How does a protein grip a surface that is greasy in the middle and charged at the edges? The site on this NifU family protein from Eubacteriales poses that problem: hydrophobic helix faces and a proline-bearing loop lie among lysines, glutamates and an arginine. A binder has to cover the nonpolar patch while leaving polar groups with partners or water.

The target sequence is: MTDKVSAVIERIRPLLQKEGKDLRLVDVNDQGIVLVRLEGDCKKCPVSAATLKLVVENLLTKEIEGINKVIGI

We start from this 89-residue minibinder: SNNFNFKGGRMSPDLVADLAREVLEENPELGFTFSRADLREVGEEMLEMGREDFRDSLRDHGVEDVEQLSDAELVKRYFLIALRILANV

Here is the predicted structure of the unmutated complex.
């Protein structure tokens, strides 16, 4: 599960890095809750923390069985 | 002041959530499904920003004549660009 989550996150990171942001996987627990760290401080980037969290959650729940929620820290 | 975040103004988290839903409905090829509660959370976050912050972001992403855009158009364009950046995974 964690390997699959990491693979999805690695697909997203280049898109964020072009905008001056980044995403780091912190943890995946046995209840399907994923903790991520949202990095970067670019105010010009339209990818807000809330939007990013929801998009990551949407992708993970669609592609990986057992993922239920993403929480940003 | 650059008071797009409208604490007590005309934009509300519910209005922003409705505008964001319109973007998803107008662009079904993006394939995202978000609940009303999720979109409201996006709206709450967006309302912390100032109007000029939205204009600056849109200019940086190639949108012209941003001073002519209504608050609703600023919100919708901002959200759409964010989704398109992420949809090109």

Every structure here is a prediction, and every binding verdict is computed from such structures rather than measured. Each trial makes one or more swaps in the binder and is compared with the working design, the best so far.

Problem: What happens when we change alanine 82 to tryptophan, in helix 4?

Solution: The model predicts a large loss. Both side chains touch the target's Pro46 and Val47, and the binder even gains contacts through Tyr78 and Ile85. But its Ser57 and Asp60 let go of target Lys44. The bulky ring probably pries the binder away from that part of the loop.

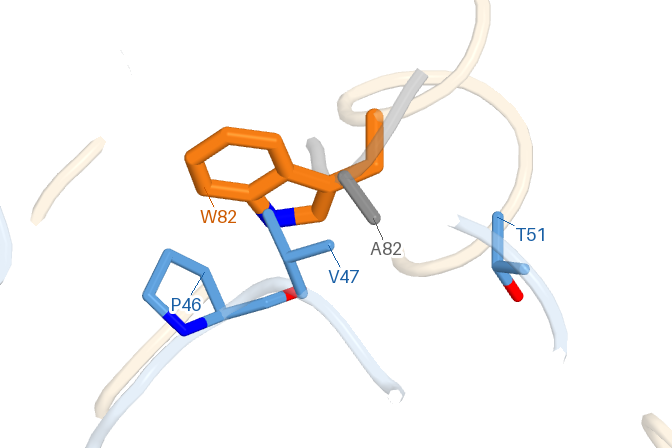
Alanine 82 to tryptophan beside Pro46, Val47 and Thr51, with the old side chain gray, the new one orange and target residues blue. The close-ups each come from a single predicted structure, whose polar contacts are dashed; only those that persist from model to model count as bonds in the text.

Problem: Does it matter if helix 1 reverses a charge, arginine 21 to glutamate?

Solution: The swap is predicted to be neutral. Neither residue makes steady contact with the target, which likely explains the indifference. We keep arginine.

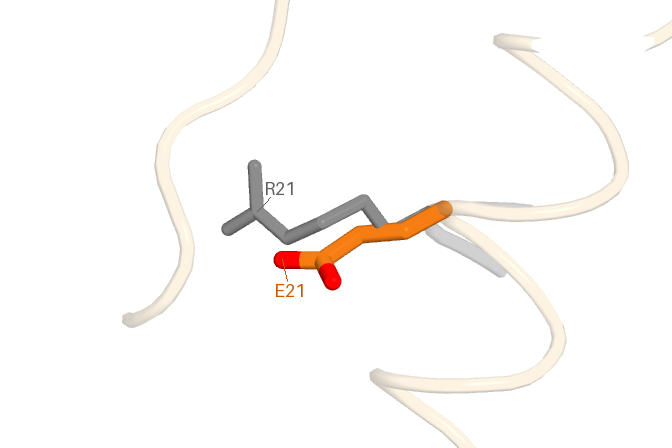
Arginine 21 to glutamate, with no target residue near enough to draw.

Problem: How does isoleucine 81 to threonine, in helix 4, fare?

Solution: It is predicted to strengthen binding, and it enters the working design. Both residues rest against target Pro46, so the contacts do not explain the gain. A smaller, partly polar side chain may simply sit more comfortably at this edge.

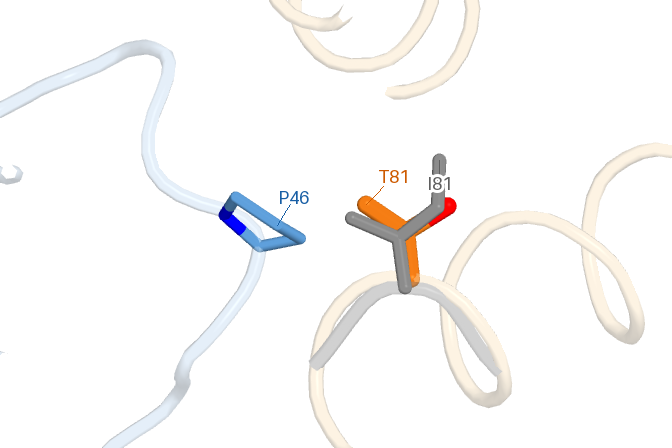
Isoleucine 81 to threonine beside target Pro46.

Problem: What follows from serine 57 to histidine, in helix 3?

Solution: This variant is far less likely to bind, by the model. Serine lies against target Lys44 and hydrogen-bonds to its backbone, while histidine finds no steady partner. The binder's Asp60, His61 and Ala82 lose contacts too. A short hydroxyl side chain seems to allow a close approach that a ring cannot.

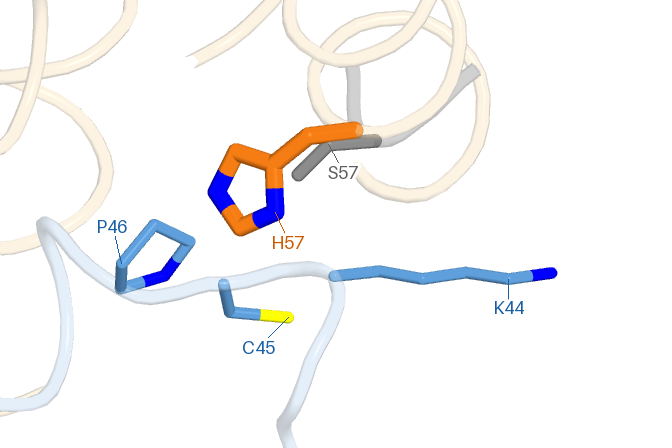
Serine 57 to histidine near target Lys44, Cys45 and Pro46.

Problem: What does an extra carbon do in helix 2, with valine 42 to isoleucine?

Solution: Predicted binding is about the same, so valine stays. Isoleucine reaches beyond target Ala50 to Thr51 and Leu54, while binder Val89 loses a backbone hydrogen bond to target Arg11. A broader contact need not be a better one.

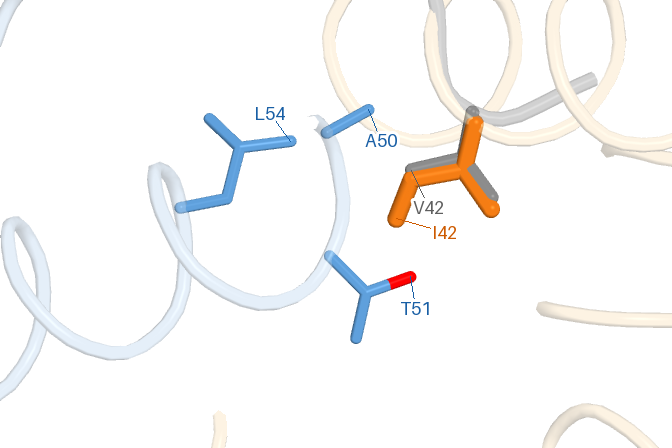
Valine 42 to isoleucine among target Ala50, Thr51 and Leu54.

Problem: Suppose we combine phenylalanine 32 to serine, phenylalanine 34 to glutamate, glutamate 45 to isoleucine and alanine 87 to tyrosine. What results?

Solution: The set is predicted to be strongly deleterious. The binder shifts its pose, and its former phenylalanine positions leave the target helix bearing Leu54, Val55 and Asn58. Binder Glu34 now bonds to target Val47 and Ser48, while Ile45 trades its predecessor's hydrogen bonds for target Leu15, Leu16 and Leu52. Binder Tyr87 only grazes target Pro46. Exchanging greasy and polar groups plausibly spoils the original match, though no single swap can be blamed.

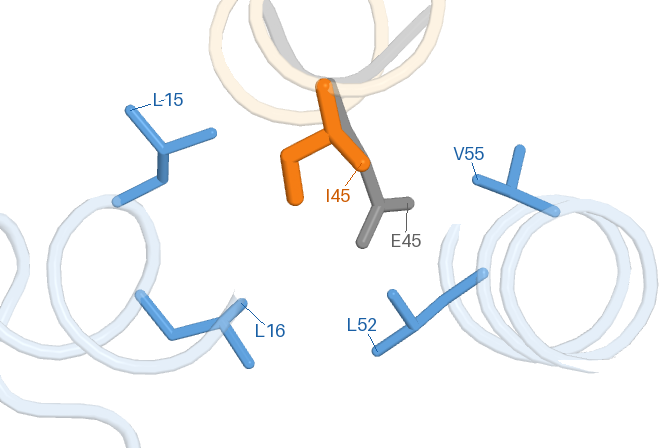
Glutamate 45 to isoleucine near target Leu15, Leu16, Leu52 and Val55, with the old binder laid onto the new pose.

Problem: And what of phenylalanine 32 to valine, alone in its loop?

Solution: The model sees no real change, and phenylalanine stays. The ring touches target Val55, whereas valine leans on target Asn58. This position apparently does not require an aromatic group.

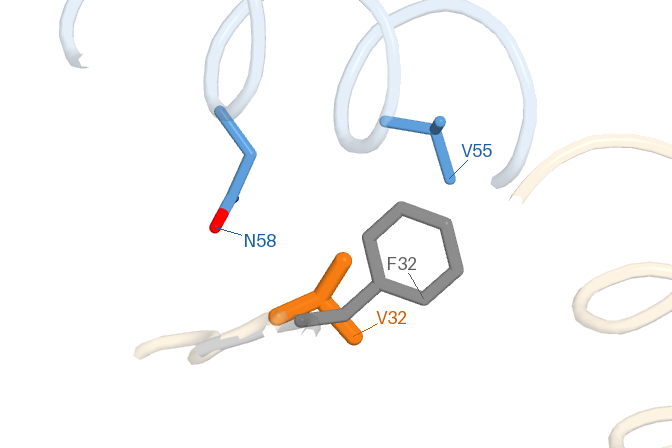
Phenylalanine 32 to valine near target Val55 and Asn58.

Problem: How does helix 4 respond to tyrosine 78 to arginine?

Solution: The variant is predicted to bind worse. Arginine keeps the contact with target Pro46 and adds a hydrogen bond to the Cys45 backbone. Binder Asp60 gains a salt bridge to target Lys44, while binder Val89 loses its bond to target Arg11. This tally hardly explains the loss; perhaps a flat ring suits proline better than a flexible, charged chain.

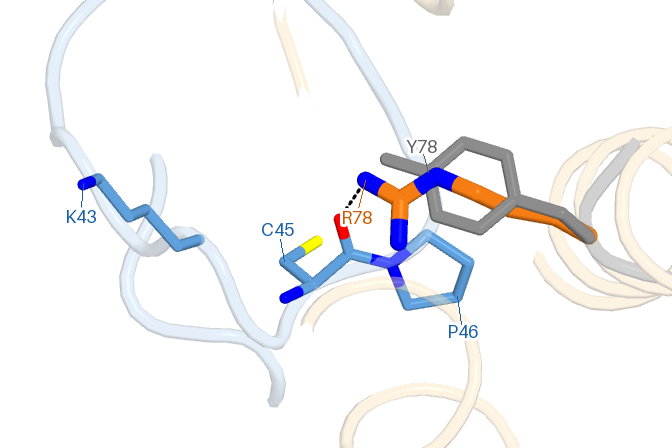
Tyrosine 78 to arginine beside target Lys43, Cys45 and Pro46.

Problem: What comes of proline 13 to valine, proline 28 to alanine, aspartate 38 to glutamate and valine 89 to alanine together?

Solution: They bring a predicted gain, and all four are carried forward. Binder positions 13 and 28 have no steady target contact before or after. Glu38, like the aspartate, touches target Leu54 near the like-charged Glu57. Ala89 retains target Ile12 but gives up Arg11, Leu15 and Leu59. Elsewhere, binder Phe32, Glu41 and Asn88 pick up contacts with target Asn58, Ala50 and Leu15, respectively. The binder may settle differently, but we cannot credit any one swap.

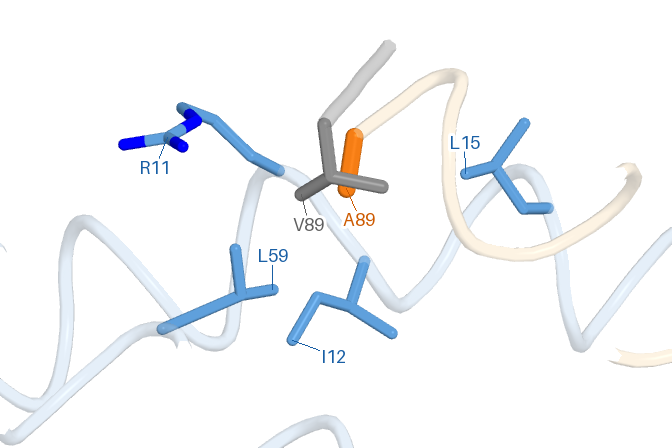
Valine 89 to alanine near target Arg11, Ile12, Leu15 and Leu59.

Problem: Returning to helix 2, what does valine 42 to alanine do?

Solution: It is predicted to weaken binding. Either residue only brushes target Ala50, Thr51 and Leu54, but binder Phe32 and Glu41 lose the contacts they just gained. Since isoleucine was tolerated earlier, branched bulk here may support the surrounding interface.

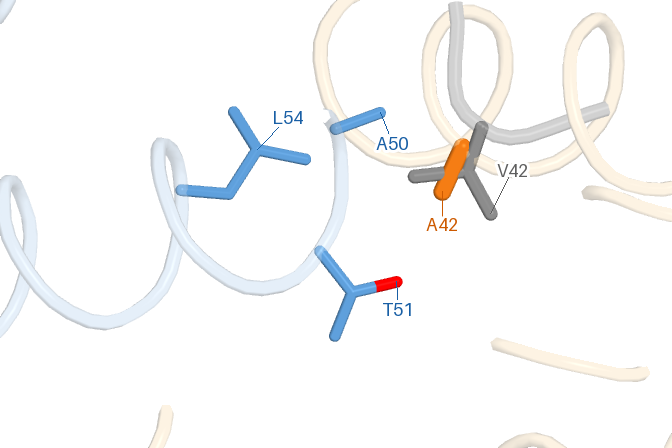
Valine 42 to alanine facing target Ala50, Thr51 and Leu54.

Problem: What is the effect of asparagine 88 to glutamine, at the end of helix 4?

Solution: The swap is predicted to be beneficial and joins the working design. Both amides lie against target Leu15, so the contacts leave the reason open. Glutamine's extra methylene may fit the leucine better, and glutamine generally favors helices more than asparagine does.

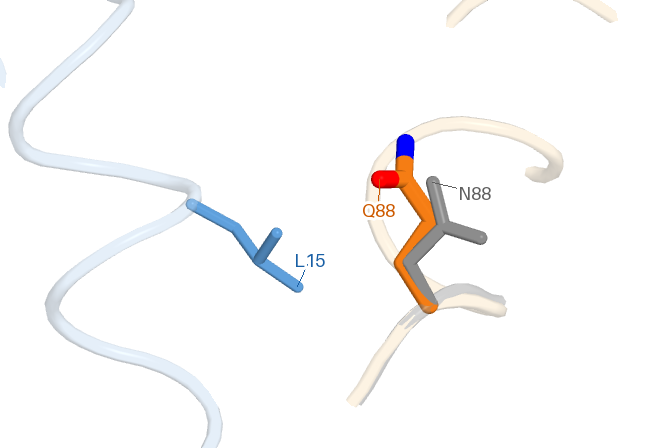
Asparagine 88 to glutamine beside target Leu15.

Problem: What if helix 2 gives up a charge, with glutamate 41 to methionine?

Solution: The predicted effect is neutral, and glutamate stays. Methionine forfeits the salt bridge to target Lys53 and only skims Ala50. Salt bridges exposed to water often contribute little, which may be the case here.

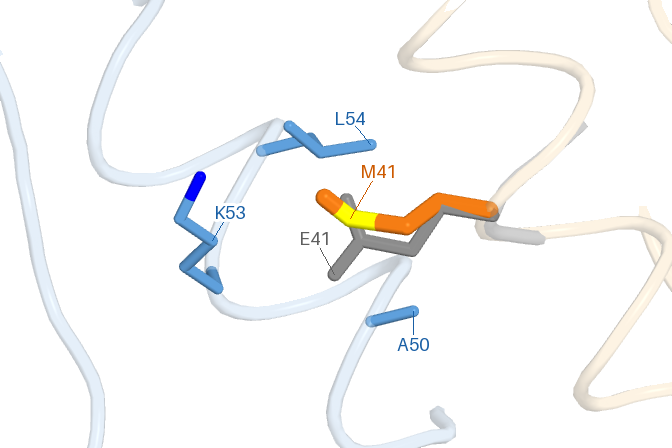
Glutamate 41 to methionine near target Ala50, Lys53 and Leu54.

Problem: How do glutamate 38 to tryptophan, glutamate 45 to tyrosine, histidine 61 to lysine and leucine 86 to isoleucine fare as a group?

Solution: The predicted loss is large, and the model cannot place the binder reliably. New contacts are therefore unknown. In the working design, Glu38 touches target Leu54, Glu45 bonds to target Ser48 and Ala50, His61 bonds to target Glu19, and Leu86 nestles among target Val47, Leu52 and Val55. Disturbing any of these could contribute.

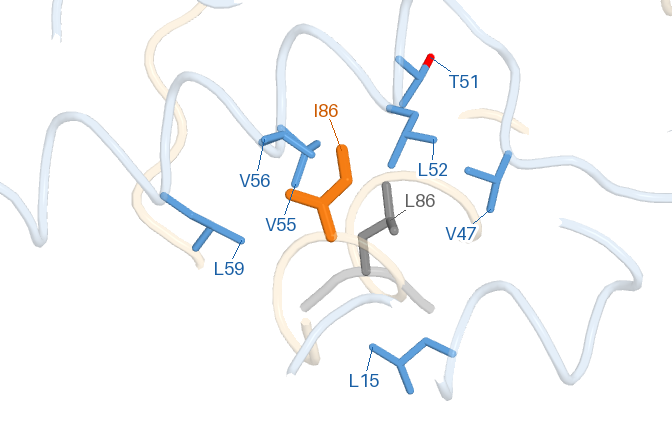
Leucine 86 to isoleucine near target Val47, Leu52 and Val55, with the variant laid onto the earlier pose.

Problem: What does the binder's loop make of threonine 33 to serine?

Solution: Binding is predicted to be essentially unchanged, so we keep threonine. Both residues hydrogen-bond to target Asn58 through their backbone, which presumably makes the side-chain methyl dispensable.

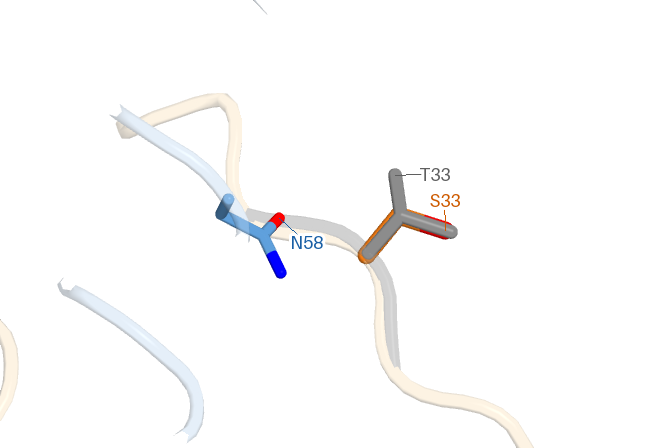
Threonine 33 to serine beside target Asn58.

Problem: Now take glycine 31 to glutamine, phenylalanine 34 to leucine, glutamate 38 to aspartate and glutamate 45 to lysine. What happens?

Solution: This design is predicted to bind much worse. Binder Gln31 preserves the backbone bond to target Lys62, and Asp38 keeps the same neighbors. However, Leu34 holds target Leu54 without reaching Asn58, and Lys45 loses the hydrogen bonds to target Ser48 and Ala50. Those residues lie at the start of a helix, where free backbone NH groups welcome a carboxylate. The charge reversal is thus a reasonable suspect, though untested alone.

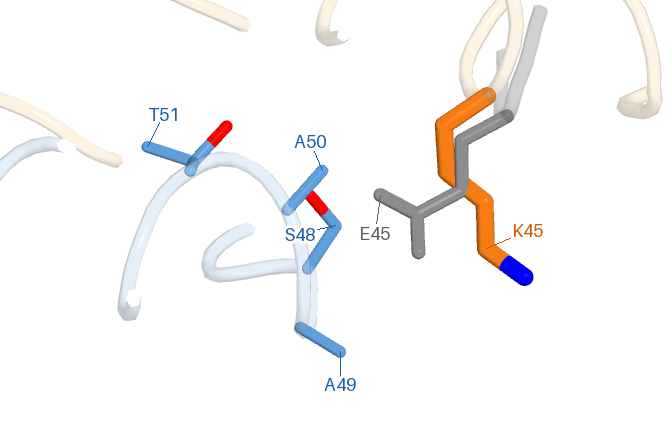
Glutamate 45 to lysine beside target Ser48, Ala49, Ala50 and Thr51.

Problem: Where do glutamate 41 to histidine, tyrosine 78 to threonine, alanine 82 to glycine and leucine 86 to alanine lead?

Solution: They are predicted to weaken binding greatly, and no trustworthy pose emerges. Besides replacing the partner of target Lys53, they shrink the helix 4 side chains that covered target Pro46, Val47, Leu52 and Val55. A hollowed interface is a plausible cause, and glycine may also loosen the helix.

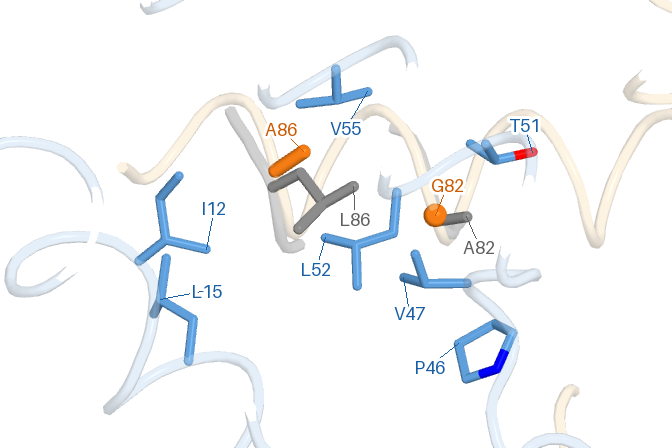
Leucine 86 to alanine and alanine 82 to glycine near target Pro46, Val47, Leu52 and Val55.

Problem: What about glutamate 38 to tyrosine, phenylalanine 79 to tyrosine, leucine 83 to lysine and glutamine 88 to lysine?

Solution: By the model, binding becomes far less likely, and the binder's placement is uncertain. Its Glu38 and Gln88 had rested on target Leu54 and Leu15, while its Phe79 and Leu83 only grazed the target around Thr51. Polar groups at those two hydrophobic positions might disturb the binder's own core, but the swaps cannot be separated.

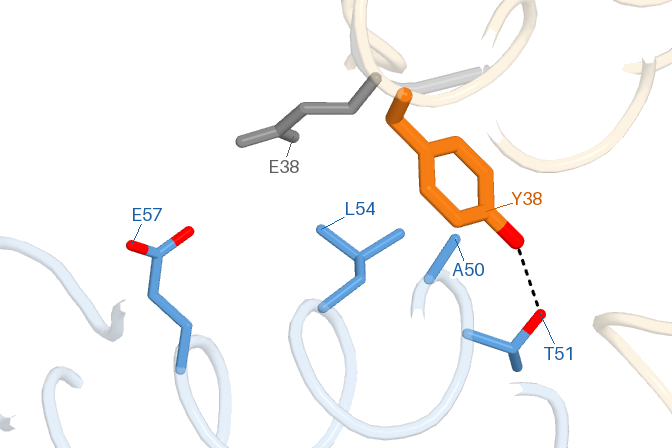
Glutamate 38 to tyrosine near target Ala50, Thr51, Leu54 and Glu57.

Problem: How does the binder respond to phenylalanine 34 to arginine, glutamate 38 to arginine, glutamate 41 to aspartate and glutamate 45 to lysine?

Solution: The combination is predicted to be deleterious. Binder Arg38 turns a like-charge encounter with target Glu57 into a salt bridge and bonds to the Val70 backbone, but it also nears the positive Lys53. Binder Arg34 replaces the ring's packing with a backbone bond to target Asn58, Asp41 loses the bridge to target Lys53, and Lys45 again lacks glutamate's hydrogen bonds. Together, the losses seem to outweigh the new pairing.

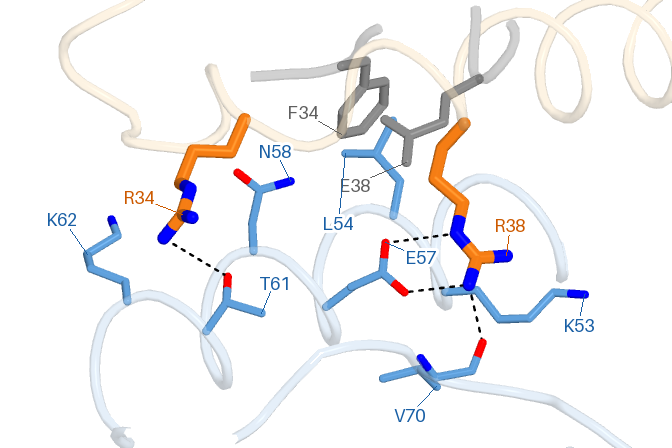
Glutamate 38 to arginine and phenylalanine 34 to arginine near target Lys53, Leu54, Glu57, Asn58 and Val70.

The best design overall carries Val13, Ala28, Glu38, Thr81, Gln88 and Ala89. It has a confidently modelled interface and is predicted to bind far better than the start.

Its sequence is: SNNFNFKGGRMSVDLVADLAREVLEENAELGFTFSRAELREVGEEMLEMGREDFRDSLRDHGVEDVEQLSDAELVKRYFLTALRILAQA

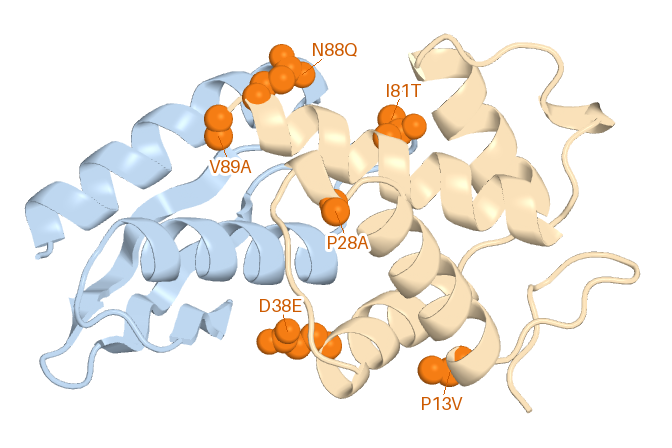
The final complex, with the target pale blue, the binder pale orange and side chains that differ from the start as orange spheres.

What does this target want? The predictions favor a close fit around its Lys44 to Val47 loop, with binder side chains that are small at 57 and 82, aromatic at 78, and threonine rather than isoleucine at 81. Binder Ile85 and His61 complete that cover, the histidine also bonding to target Glu19. The models favor branched hydrophobic bulk at binder position 42 and glutamine at 88, against target Leu15.

They also support keeping binder Leu86 in the hydrophobic patch, Phe34 against target Leu54 and Glu45 at the helix start, although these were changed only in groups. Binder positions 32, 33 and 41 tolerate the single swaps tried. The predictions argue against large rings at 57 or 82, stripping down helix 4, and giving up fitted packing and hydrogen bonds for a new salt bridge.